Target, the major tail protein from Clostridia: MAIKRRIDWAGYINIGTKDKPEFAVMGTGFTEQGDSPSAQTSEKRYVNMKGSTKNITGYDWSSAFTADDIPEESAIAFIYNIGDKELTGDEASTEYVKVDLLKKIGDSGTEYEAKKRTVAVEVADFADNDGEMQVSGNLLAKDDWIEGKFNVATKTFTESAESTE

Starting design, an 87-residue minibinder: SEEAREAWERQYFANLLWILGQLNARLYRRLRDGRISLEQAERQMRRAVRRMHRMMERHEMSEKIPELRRIGRAYIEFLREVDAARQ

Structure prediction before any mutation:
């Protein structure tokens, strides 16, 4: 049985472009709803429901996040800017990678099973308290997961050669 | 399907309530420690609720907005009690 306090996964958000991605970790100072025992149970349940149901709104599922009172980091600054510029929908969309830190792949020592999808970042609250930033919001899934691997040293996602759908 | 939409809406609303709870915990600590005033705490809570109101409208979830606002008011009343106890 895995210890709940160990980090079982890491989230990365693309703060660059689709053609030139720059994946930044949503780690230091971020809390995602999936980090709690209750939230982890809910995530498993509705991920299974998604596998058996259809999209209705153009968004599959959502995952909440918050980050409080941390120094400026690339991921929090990116999200803050979305809130500050009031971007929504496609203008607030980017790639999100979920890395399974319990499932190493190959001999590199830095590659893990991962999956990637397009999300819209929906900012619910944001503030800059003398350089200590705060954001909270949702990641709204726009498409299905693409399976692959992620190299945490190079910050690169490599898609598996499996068929789509 | 209607089942998928209802499941999505339940999770989305749960997400918003979770975010409000995290905000309340932060405002409680800052208010308790004298780092913000009650007025500032109320303003921040109301701002978050207003943004969530617009977010729910974009997702056609207006029927749940009264519940969201009730919960926001309950948090504001809690923060008022915290401030009063500080004297």
């Amino acid at each position: 049985m895995a210890i709940k306090r160990r980090i079982d996964w890491a989230g990365y958000i693309n703060i660059g472009t689709k053609d030139k991605p720059e994946f930044a970790v949503m780690g230091t100072g971020f809390t995602e709803q999936g980090d709690s025992p209750s939230a982890q149970t809910s995530e498993k349940r509705y991920v299974n429901m998604k596998g058996s149901t259809k999209n209705i709104t153009g968004y599959d599922w959502s995952s909440a996040f918050t980050a409080d009172d941390i120094p400026e980091e690339s991921a929090i600054a990116f999200i803050y800017n979305i809130g500050d510029k009031e971007l929504t929908g496609d203008e607030a969309s980017t790639e999100y990678v979920k890395v399974d830190l319990l499932k190493k792949i190959g001999d590199s020592g830095t590659e893990y099973e991962a999956k990637k999808r397009t999300v819209a970042v929906e900012v619910a609250d944001f503030a800059d308290n003398d350089g200590e930033m705060q954001v909270s919001g949702n990641l709204l899934a726009k498409d299905d997961w693409i399976e692959g691997k992620f190299n945490v040293a190079t910050k690169t996602f490599t898609e598996s050669a499996e068929s789509t759908e | 399907s209607e089942e998928a939409r209802e499941a999505w809406e339940r999770q989305y609303f749960a997400n918003l309530l979770w975010i409000l709870g995290q905000l309340n915990a932060r405002l409680y600590r800052r208010l308790r420690d004298g780092r913000i005033s009650l007025e500032q705490a109320e303003r921040q809570m109301r701002r978050a609720v207003r943004r969530m109101h617009r977010m729910m409208e974009r997702h056609e979830m207006s029927e749940k907005i009264p519940e969201l606002r009730r919960i926001g008011r309950a948090y504001i009343e809690f923060l008022r009690e915290v401030d009063a106890a500080r004297q």

The site was a face of the target's β-strands, with small residues (Ala64, Ala124, Gly137) alongside acidic ones (Asp68, Asp69, Glu122, Asp125). The binder's first helix lay across it, presenting Trp8, Tyr12, Asn15, Trp18, Ile19 and Arg26, while its second helix added Arg51, Met55 and His59. All structures and outcomes here were computed, and remain plausible but untested predictions. Each variant carried binder mutations made on the best design so far, termed the template.

## Variant 1: W18I+L23R

W18I+L23R was a probable large impairment. In helix 1, Trp18 had covered target Thr31–Gln33 and Ala64–Thr66, while Leu23 grazed target Asp125 and Gln134. The variant could not be placed reliably. Isoleucine may be too small to replace the broad indole ring, although neither mutation was tested alone.

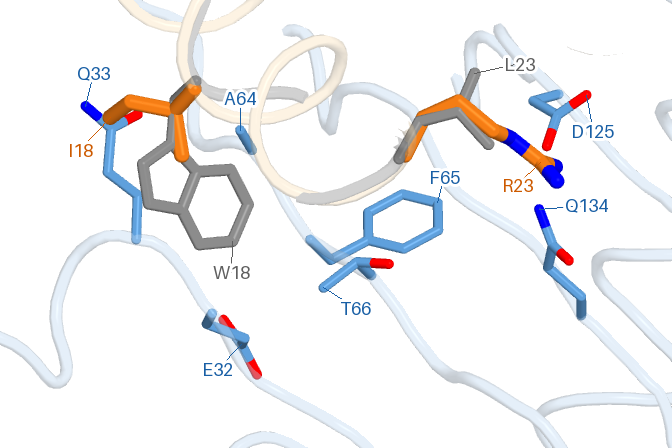
W18I+L23R superposed on the template's pose, with old side chains gray, new ones orange and target residues, including Gln33, Phe65 and Asp125, blue. Here and below, any dashes link polar atoms that lie close in one sampled model; some don't hold up in repeat predictions, and the text doesn't count them.

## Variant 2: R5D+E9A+Q40R

In the model, R5D+E9A+Q40R appeared to boost binding, and it became the template. Arg5 had brushed target Ile56, but none of the new residues, in helices 1 and 2, made a lasting contact. Binder His59 gained packing against target Glu122, while binder Trp8 lost target Tyr59. These contacts did not clearly explain the gain.

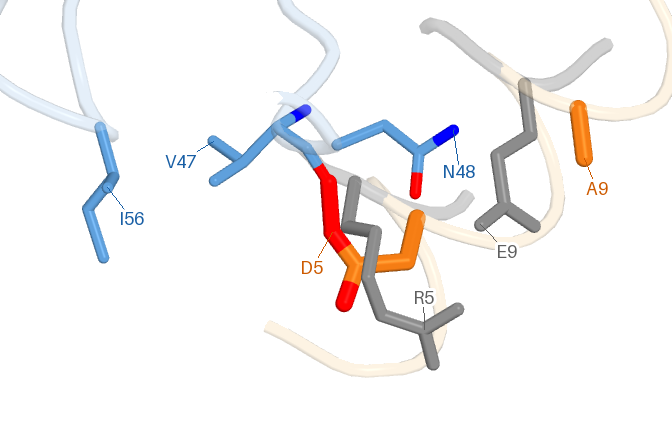
R5D+E9A with target Val47, Asn48 and Ile56.

## Variant 3: Q22R+E63D

The Q22R+E63D variant showed better predicted binding and was carried forward. In helix 1, Gln22 had rested on target Thr66; arginine kept that contact, added a hydrogen bond to it and reached target Thr31. Binder position 63, in helix 3, stayed off the interface, making arginine's longer reach the likelier, though unproven, cause.

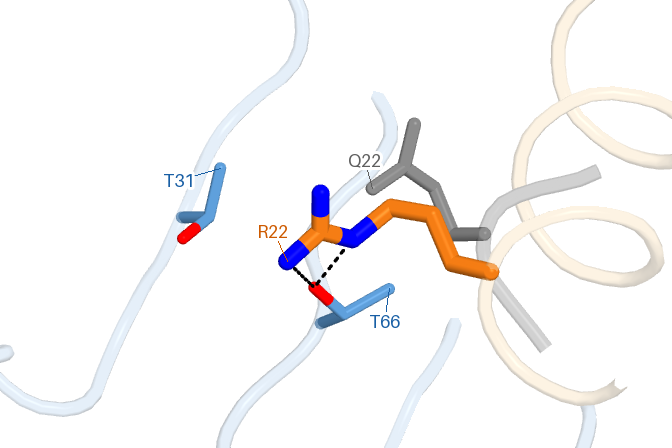
Q22R with target Thr31 and Thr66.

## Variant 4: N15R+R30K

With N15R+R30K, both in helix 1, the modelled interaction suffered severely, and no dependable pose emerged. Asn15 had hydrogen-bonded to target Gln33, Ser62 and Asn138, and Arg30 had paired with target Asp130 and Glu132. Since lysine preserves charge, the likelier problem was a bulky arginine in asparagine's compact polar site.

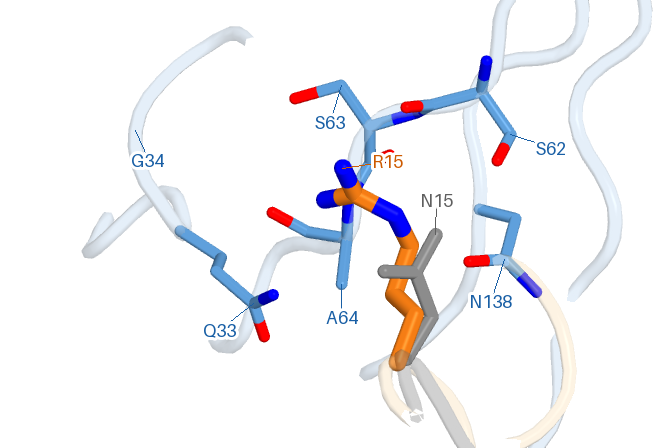
N15R superposed on the template's pose, with target Gln33, Ser62, Ala64 and Asn138.

## Variant 5: W8F+A14L+R51K

W8F+A14L+R51K was a predicted major setback. In helix 1, Phe8 exchanged target Asp60 for Asn55, Tyr59, Trp61 and Leu140, while position 14 still only skimmed target Gln33. In helix 2, Lys51 lost arginine's hydrogen bonds to the target backbone at Val123 and Ala124 and its contact with Phe126, suggesting that charge alone could not replace the guanidinium group.

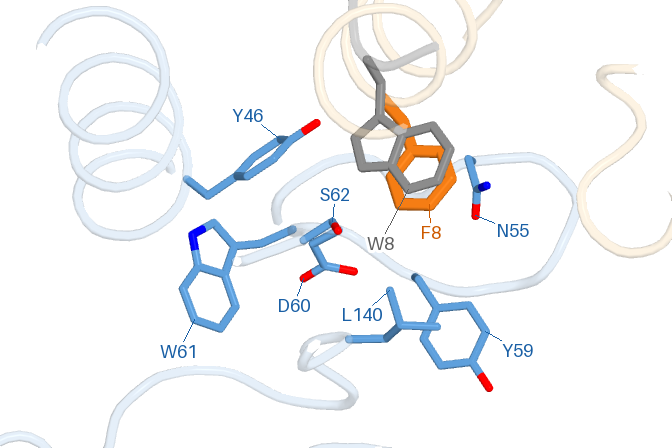
W8F with target Asn55, Tyr59, Asp60, Trp61 and Leu140.

## Variant 6: W8V+L16N

By prediction, W8V+L16N strengthened binding, and it became the template. In helix 1, Val8 met target Ile56 where tryptophan had met Asp60. Asn16 turned leucine's glancing contact with target Asn138 into a hydrogen bond, which binder Asn15 gave up. Binder Tyr12 and His59 also gained target Ile56, and His59 bonded to target Thr57. The smaller valine may have let this loop approach, but either mutation could have helped.

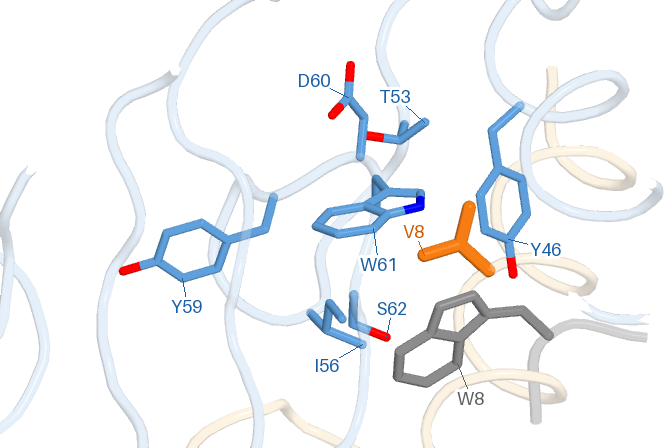
W8V with target Ile56, Tyr59, Asp60 and Trp61.

## Variant 7: Y12M+R26T

The Y12M+R26T variant showed far poorer predicted binding, with no reliable placement. In helix 1, Tyr12 had hydrogen-bonded to target Glu122 and lain against Ile56, Asn138 and Leu140. Arg26 had formed a salt bridge with target Asp68 and a hydrogen bond with Gln134. Methionine lacks the ring and hydroxyl, and threonine the reach and charge; either loss might have sufficed.

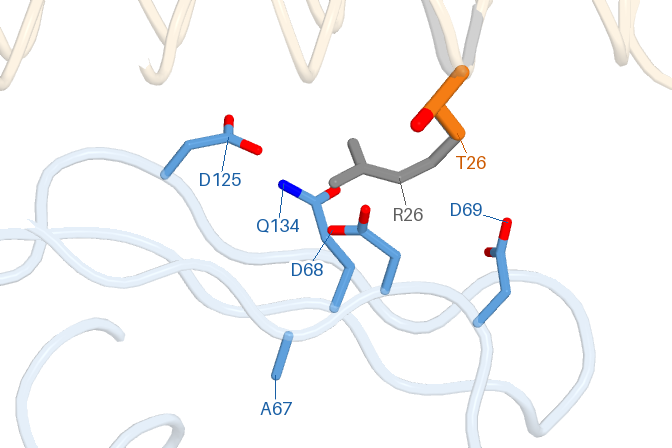
R26T superposed on the template's pose, with target Asp68, Asp69 and Gln134.

## Variant 8: I19V+L23K+R51K

The computed interaction suffered greatly with I19V+L23K+R51K, leaving the pose uncertain. In helix 1, Ile19 had covered target Ala64, Ala124, Ser136 and Gly137, and Leu23 had leaned on target Asp125. Valine may have underfilled its patch. R51K, shared with variant 5, again removed the arginine that bonded to the target backbone.

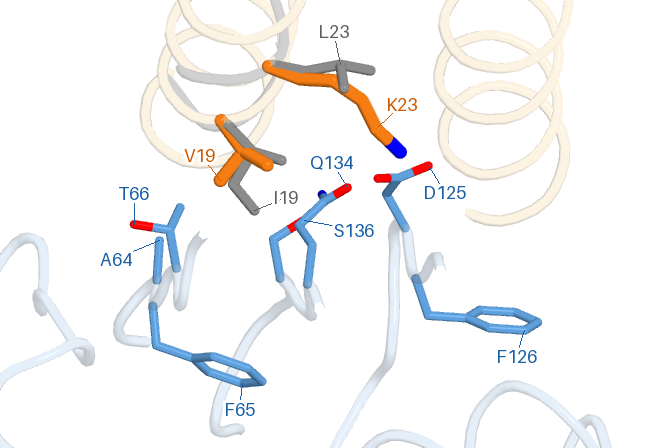
I19V+L23K superposed on the template's pose, with target Ala64, Asp125 and Ser136.

## Variant 9: A9W+R22T+H59D

A9W+R22T+H59D was a probable severe impairment and gave no trustworthy pose. In helix 1, Ala9 had grazed target Ile56 and Arg22 had rested on target Thr66. In helix 2, His59 had hydrogen-bonded to target Ile56, Thr57 and Glu122. Aspartate could have repelled that glutamate, though tryptophan's bulk or threonine's shortness may also have mattered.

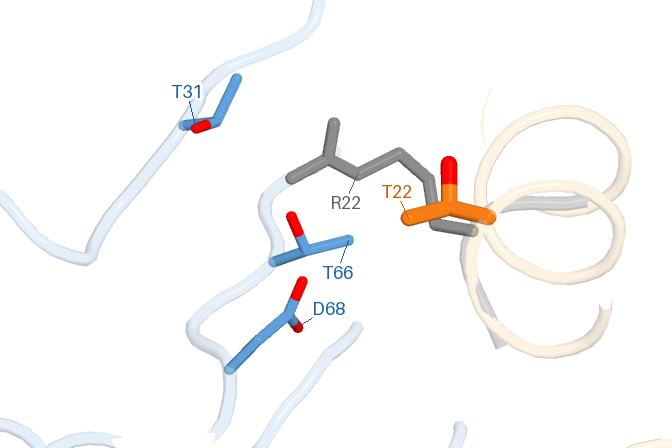
R22T superposed on the template's pose, with target Thr31, Thr66 and Asp68.

## Variant 10: S1A+D5A+R58E

In the model, S1A+D5A+R58E appeared to compromise binding. The terminal Ala1 only brushed target Tyr46. In helix 1, Ala5 touched target Thr57 but lost aspartate's hydrogen bond to the backbone of target Lys54. In helix 2, Glu58 replaced a loosely engaged arginine near target Glu122, plausibly causing repulsion.

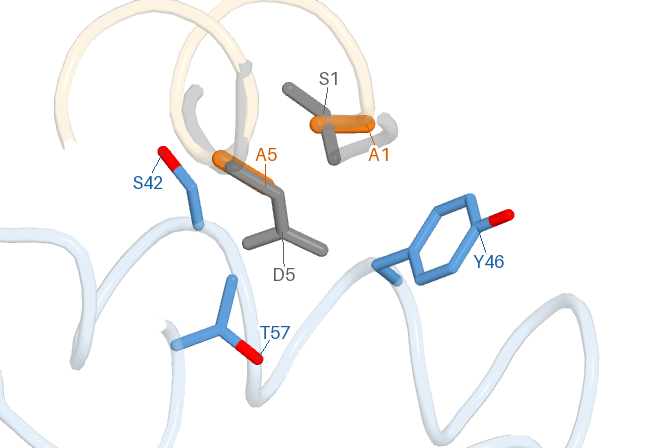
S1A+D5A, with the old binder superposed on the new pose, and target Ser42, Tyr46 and Thr57.

## Variant 11: S1Y+L23N

The S1Y+L23N variant showed poorer predicted binding. The binder's first residue remained free, whereas Asn23 in helix 1 only skimmed target Asp125, against which leucine had packed. Binder Arg47 also lost its hydrogen bond to target Phe126. Position 23 may therefore prefer a nonpolar side chain despite its polar surroundings.

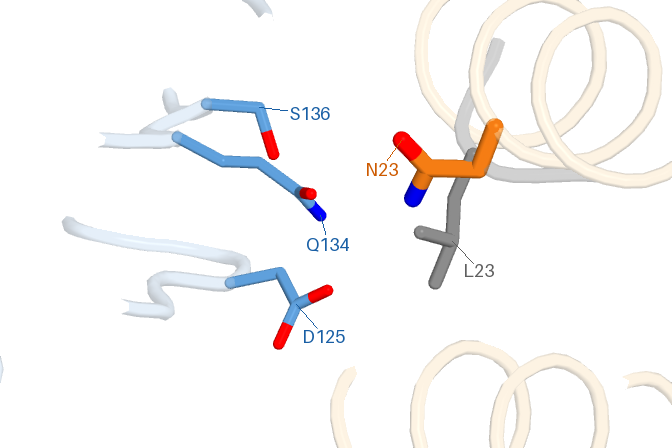
L23N with target Asp125, Gln134 and Ser136.

## Variant 12: R40L+R47F+M52Q

The modelled interaction was essentially unaffected by R40L+R47F+M52Q, all in helix 2, and the template was retained. Arg47 had paired with target Asp125 and bonded to the backbone of target Phe126; phenylalanine instead packed against Phe126, perhaps compensating. Binder positions 40 and 52 were marginal before and after.

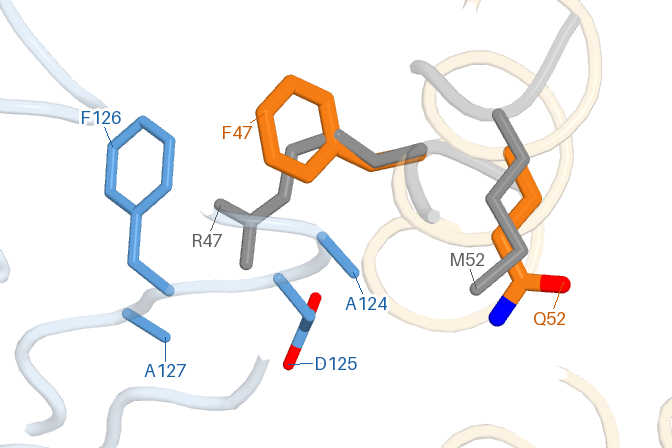
R47F+M52Q with target Ala124, Asp125, Phe126 and Ala127.

## Variant 13: Y12G+R40N

Y12G+R40N was a predicted large loss, with no credible pose. Arg40, in helix 2, had scarcely reached target Asn129, so suspicion fell on Tyr12, also replaced in variant 7. Glycine cannot reproduce its packing or its hydrogen bond to target Glu122, and may also have destabilized helix 1.

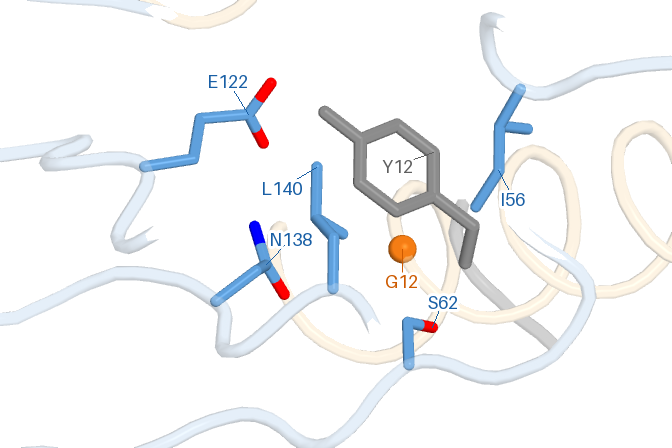
Y12G superposed on the template's pose, with target Ile56, Glu122, Asn138 and Leu140.

## Variant 14: A4W+R26Y+M52V

As computed, A4W+R26Y+M52V appeared to weaken binding sharply. Trp4 and Val52 made only faint contacts. In helix 1, Tyr26 bonded to target Asn129 and touched Glu132 and Gln134, but lacked arginine's bonds to Asp68 and Gln134. Binder Val8 and Tyr12 also lost target Ile56, suggesting a wider disturbance.

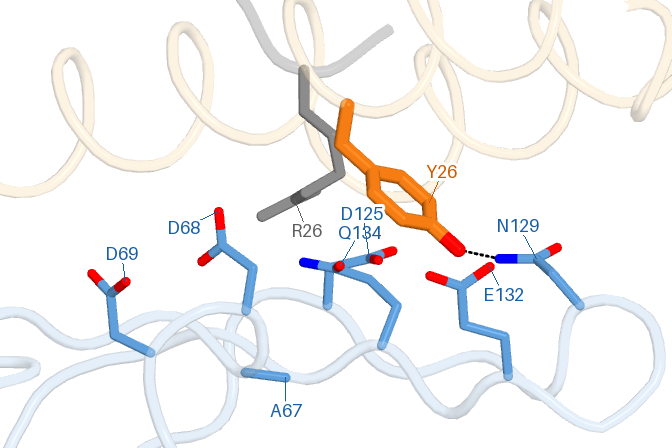
R26Y with target Asp68, Asn129, Glu132 and Gln134.

## Variant 15: A4H+L23V

The A4H+L23V variant showed roughly unchanged predicted binding and was not adopted. In helix 1, His4 reached target Met49 where alanine had made no stable contact, and Val23 kept leucine's packing against target Asp125. A smaller branched, nonpolar residue apparently sufficed there.

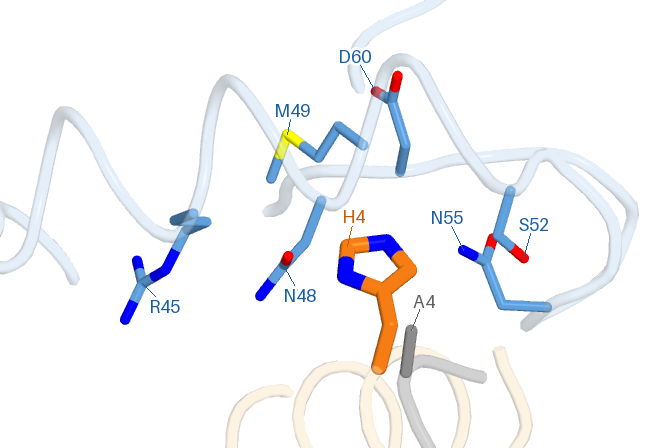
A4H with target Asn48, Met49 and Ser52.

## Variant 16: R30G+R58N

The predicted interaction was little affected by R30G+R58N, and the template stood. Gly30, in helix 1, gave up salt bridges to target Asp69 and Glu132, while Asn58, in helix 2, lost only glancing contacts. Binder Arg26 and Arg35 also lost salt bridges. These charge pairs may have contributed little, as is common for solvent-exposed ones.

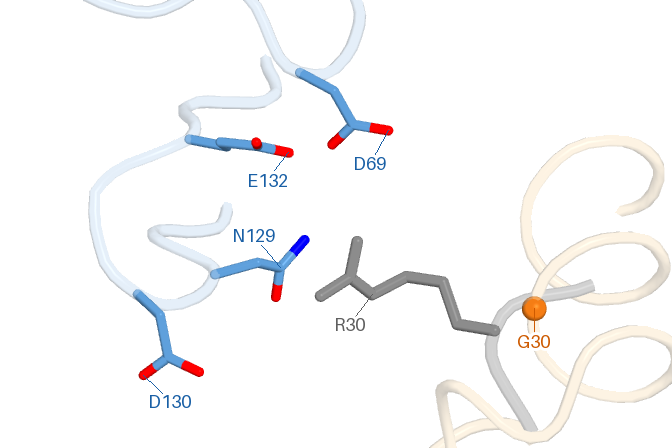
R30G with target Asp69, Asn129, Asp130 and Glu132.

## Variant 17: R30L+A48F

R30L+A48F was a probable major impairment, and its pose was unresolved. Because Arg30 had seemed dispensable in variant 16, A48F was the likelier cause. Ala48, in helix 2, had sat against target Asp125, where a phenyl ring may not fit, although harm from leucine was not excluded.

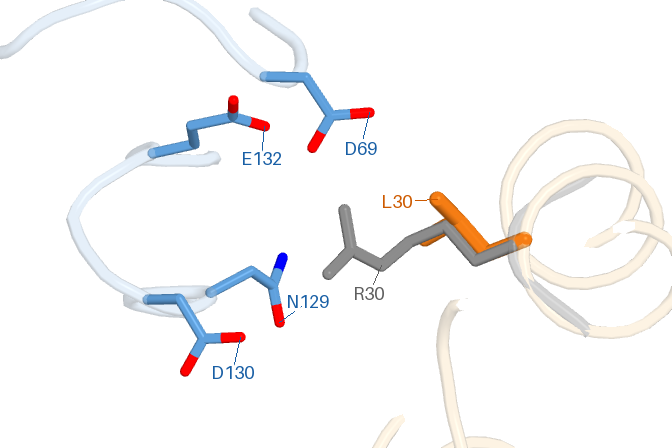
R30L superposed on the template's pose, with target Asp69, Asn129 and Glu132.

## Variant 18: L23A+R26F

In the model, L23A+R26F appeared to compromise binding heavily. In helix 1, Ala23 hardly reached target Asp125. Phe26 still lay against target Gln134 but lost the hydrogen bond to it and the contact with Asp68. Both reduced packing and lost polar bonds could have contributed.

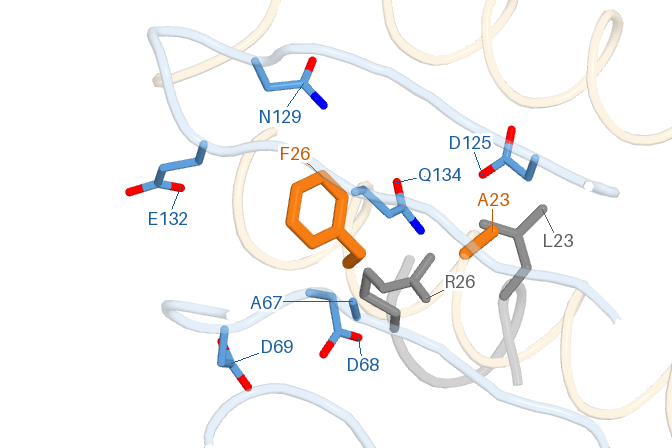
L23A+R26F with target Asp68, Asp125 and Gln134.

## Final design and target preferences

The best design was variant 6: SEEADEAVARQYFANNLWILGRLNARLYRRLRDGRISLERAERQMRRAVRRMHRMMERHEMSDKIPELRRIGRAYIEFLREVDAARQ

It carried R5D+W8V+E9A+L16N+Q22R+Q40R+E63D, had a confidently modelled interface and was predicted to bind far better than the starting design.

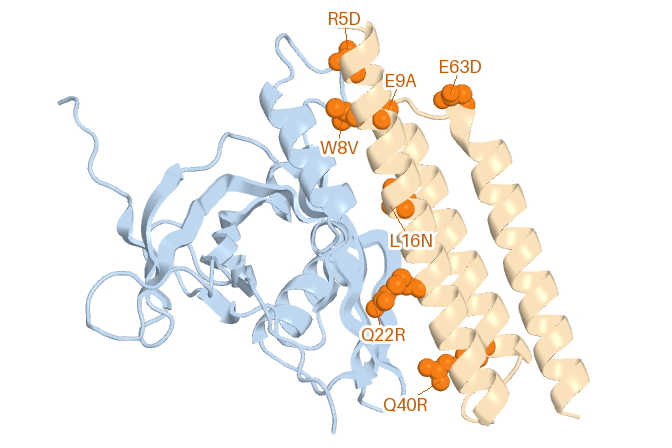
The final complex, with the target pale blue, the binder pale orange and side chains differing from the start as orange spheres.

The predictions favored the following features, inferred from combined mutations. Helix 1 carried most of the interface, with aromatic Tyr12 beside target Glu122, broad Trp18 over target Ala64–Thr66, and Ile19 on the small residues around target Ala124. Compact hydrogen-bonding side chains suited binder positions 15 and 16, valine suited 8, leucine or valine suited 23, and arginine suited 22 and 26, reaching target Thr66 and Gln134, respectively. In helix 2, the favored residues were a small Ala48, Arg51 bonded to the target backbone, and His59 between target Ile56 and Glu122.

Binder positions 30, 40, 47 and 52 tolerated some substitutions, so not every salt bridge appeared necessary. The predictions argued against acidic residues near target Glu122, bulk at binder positions 15 and 48, polar or very small residues at 23, lysine at 51, and replacement of Tyr12, Trp18 or Arg26.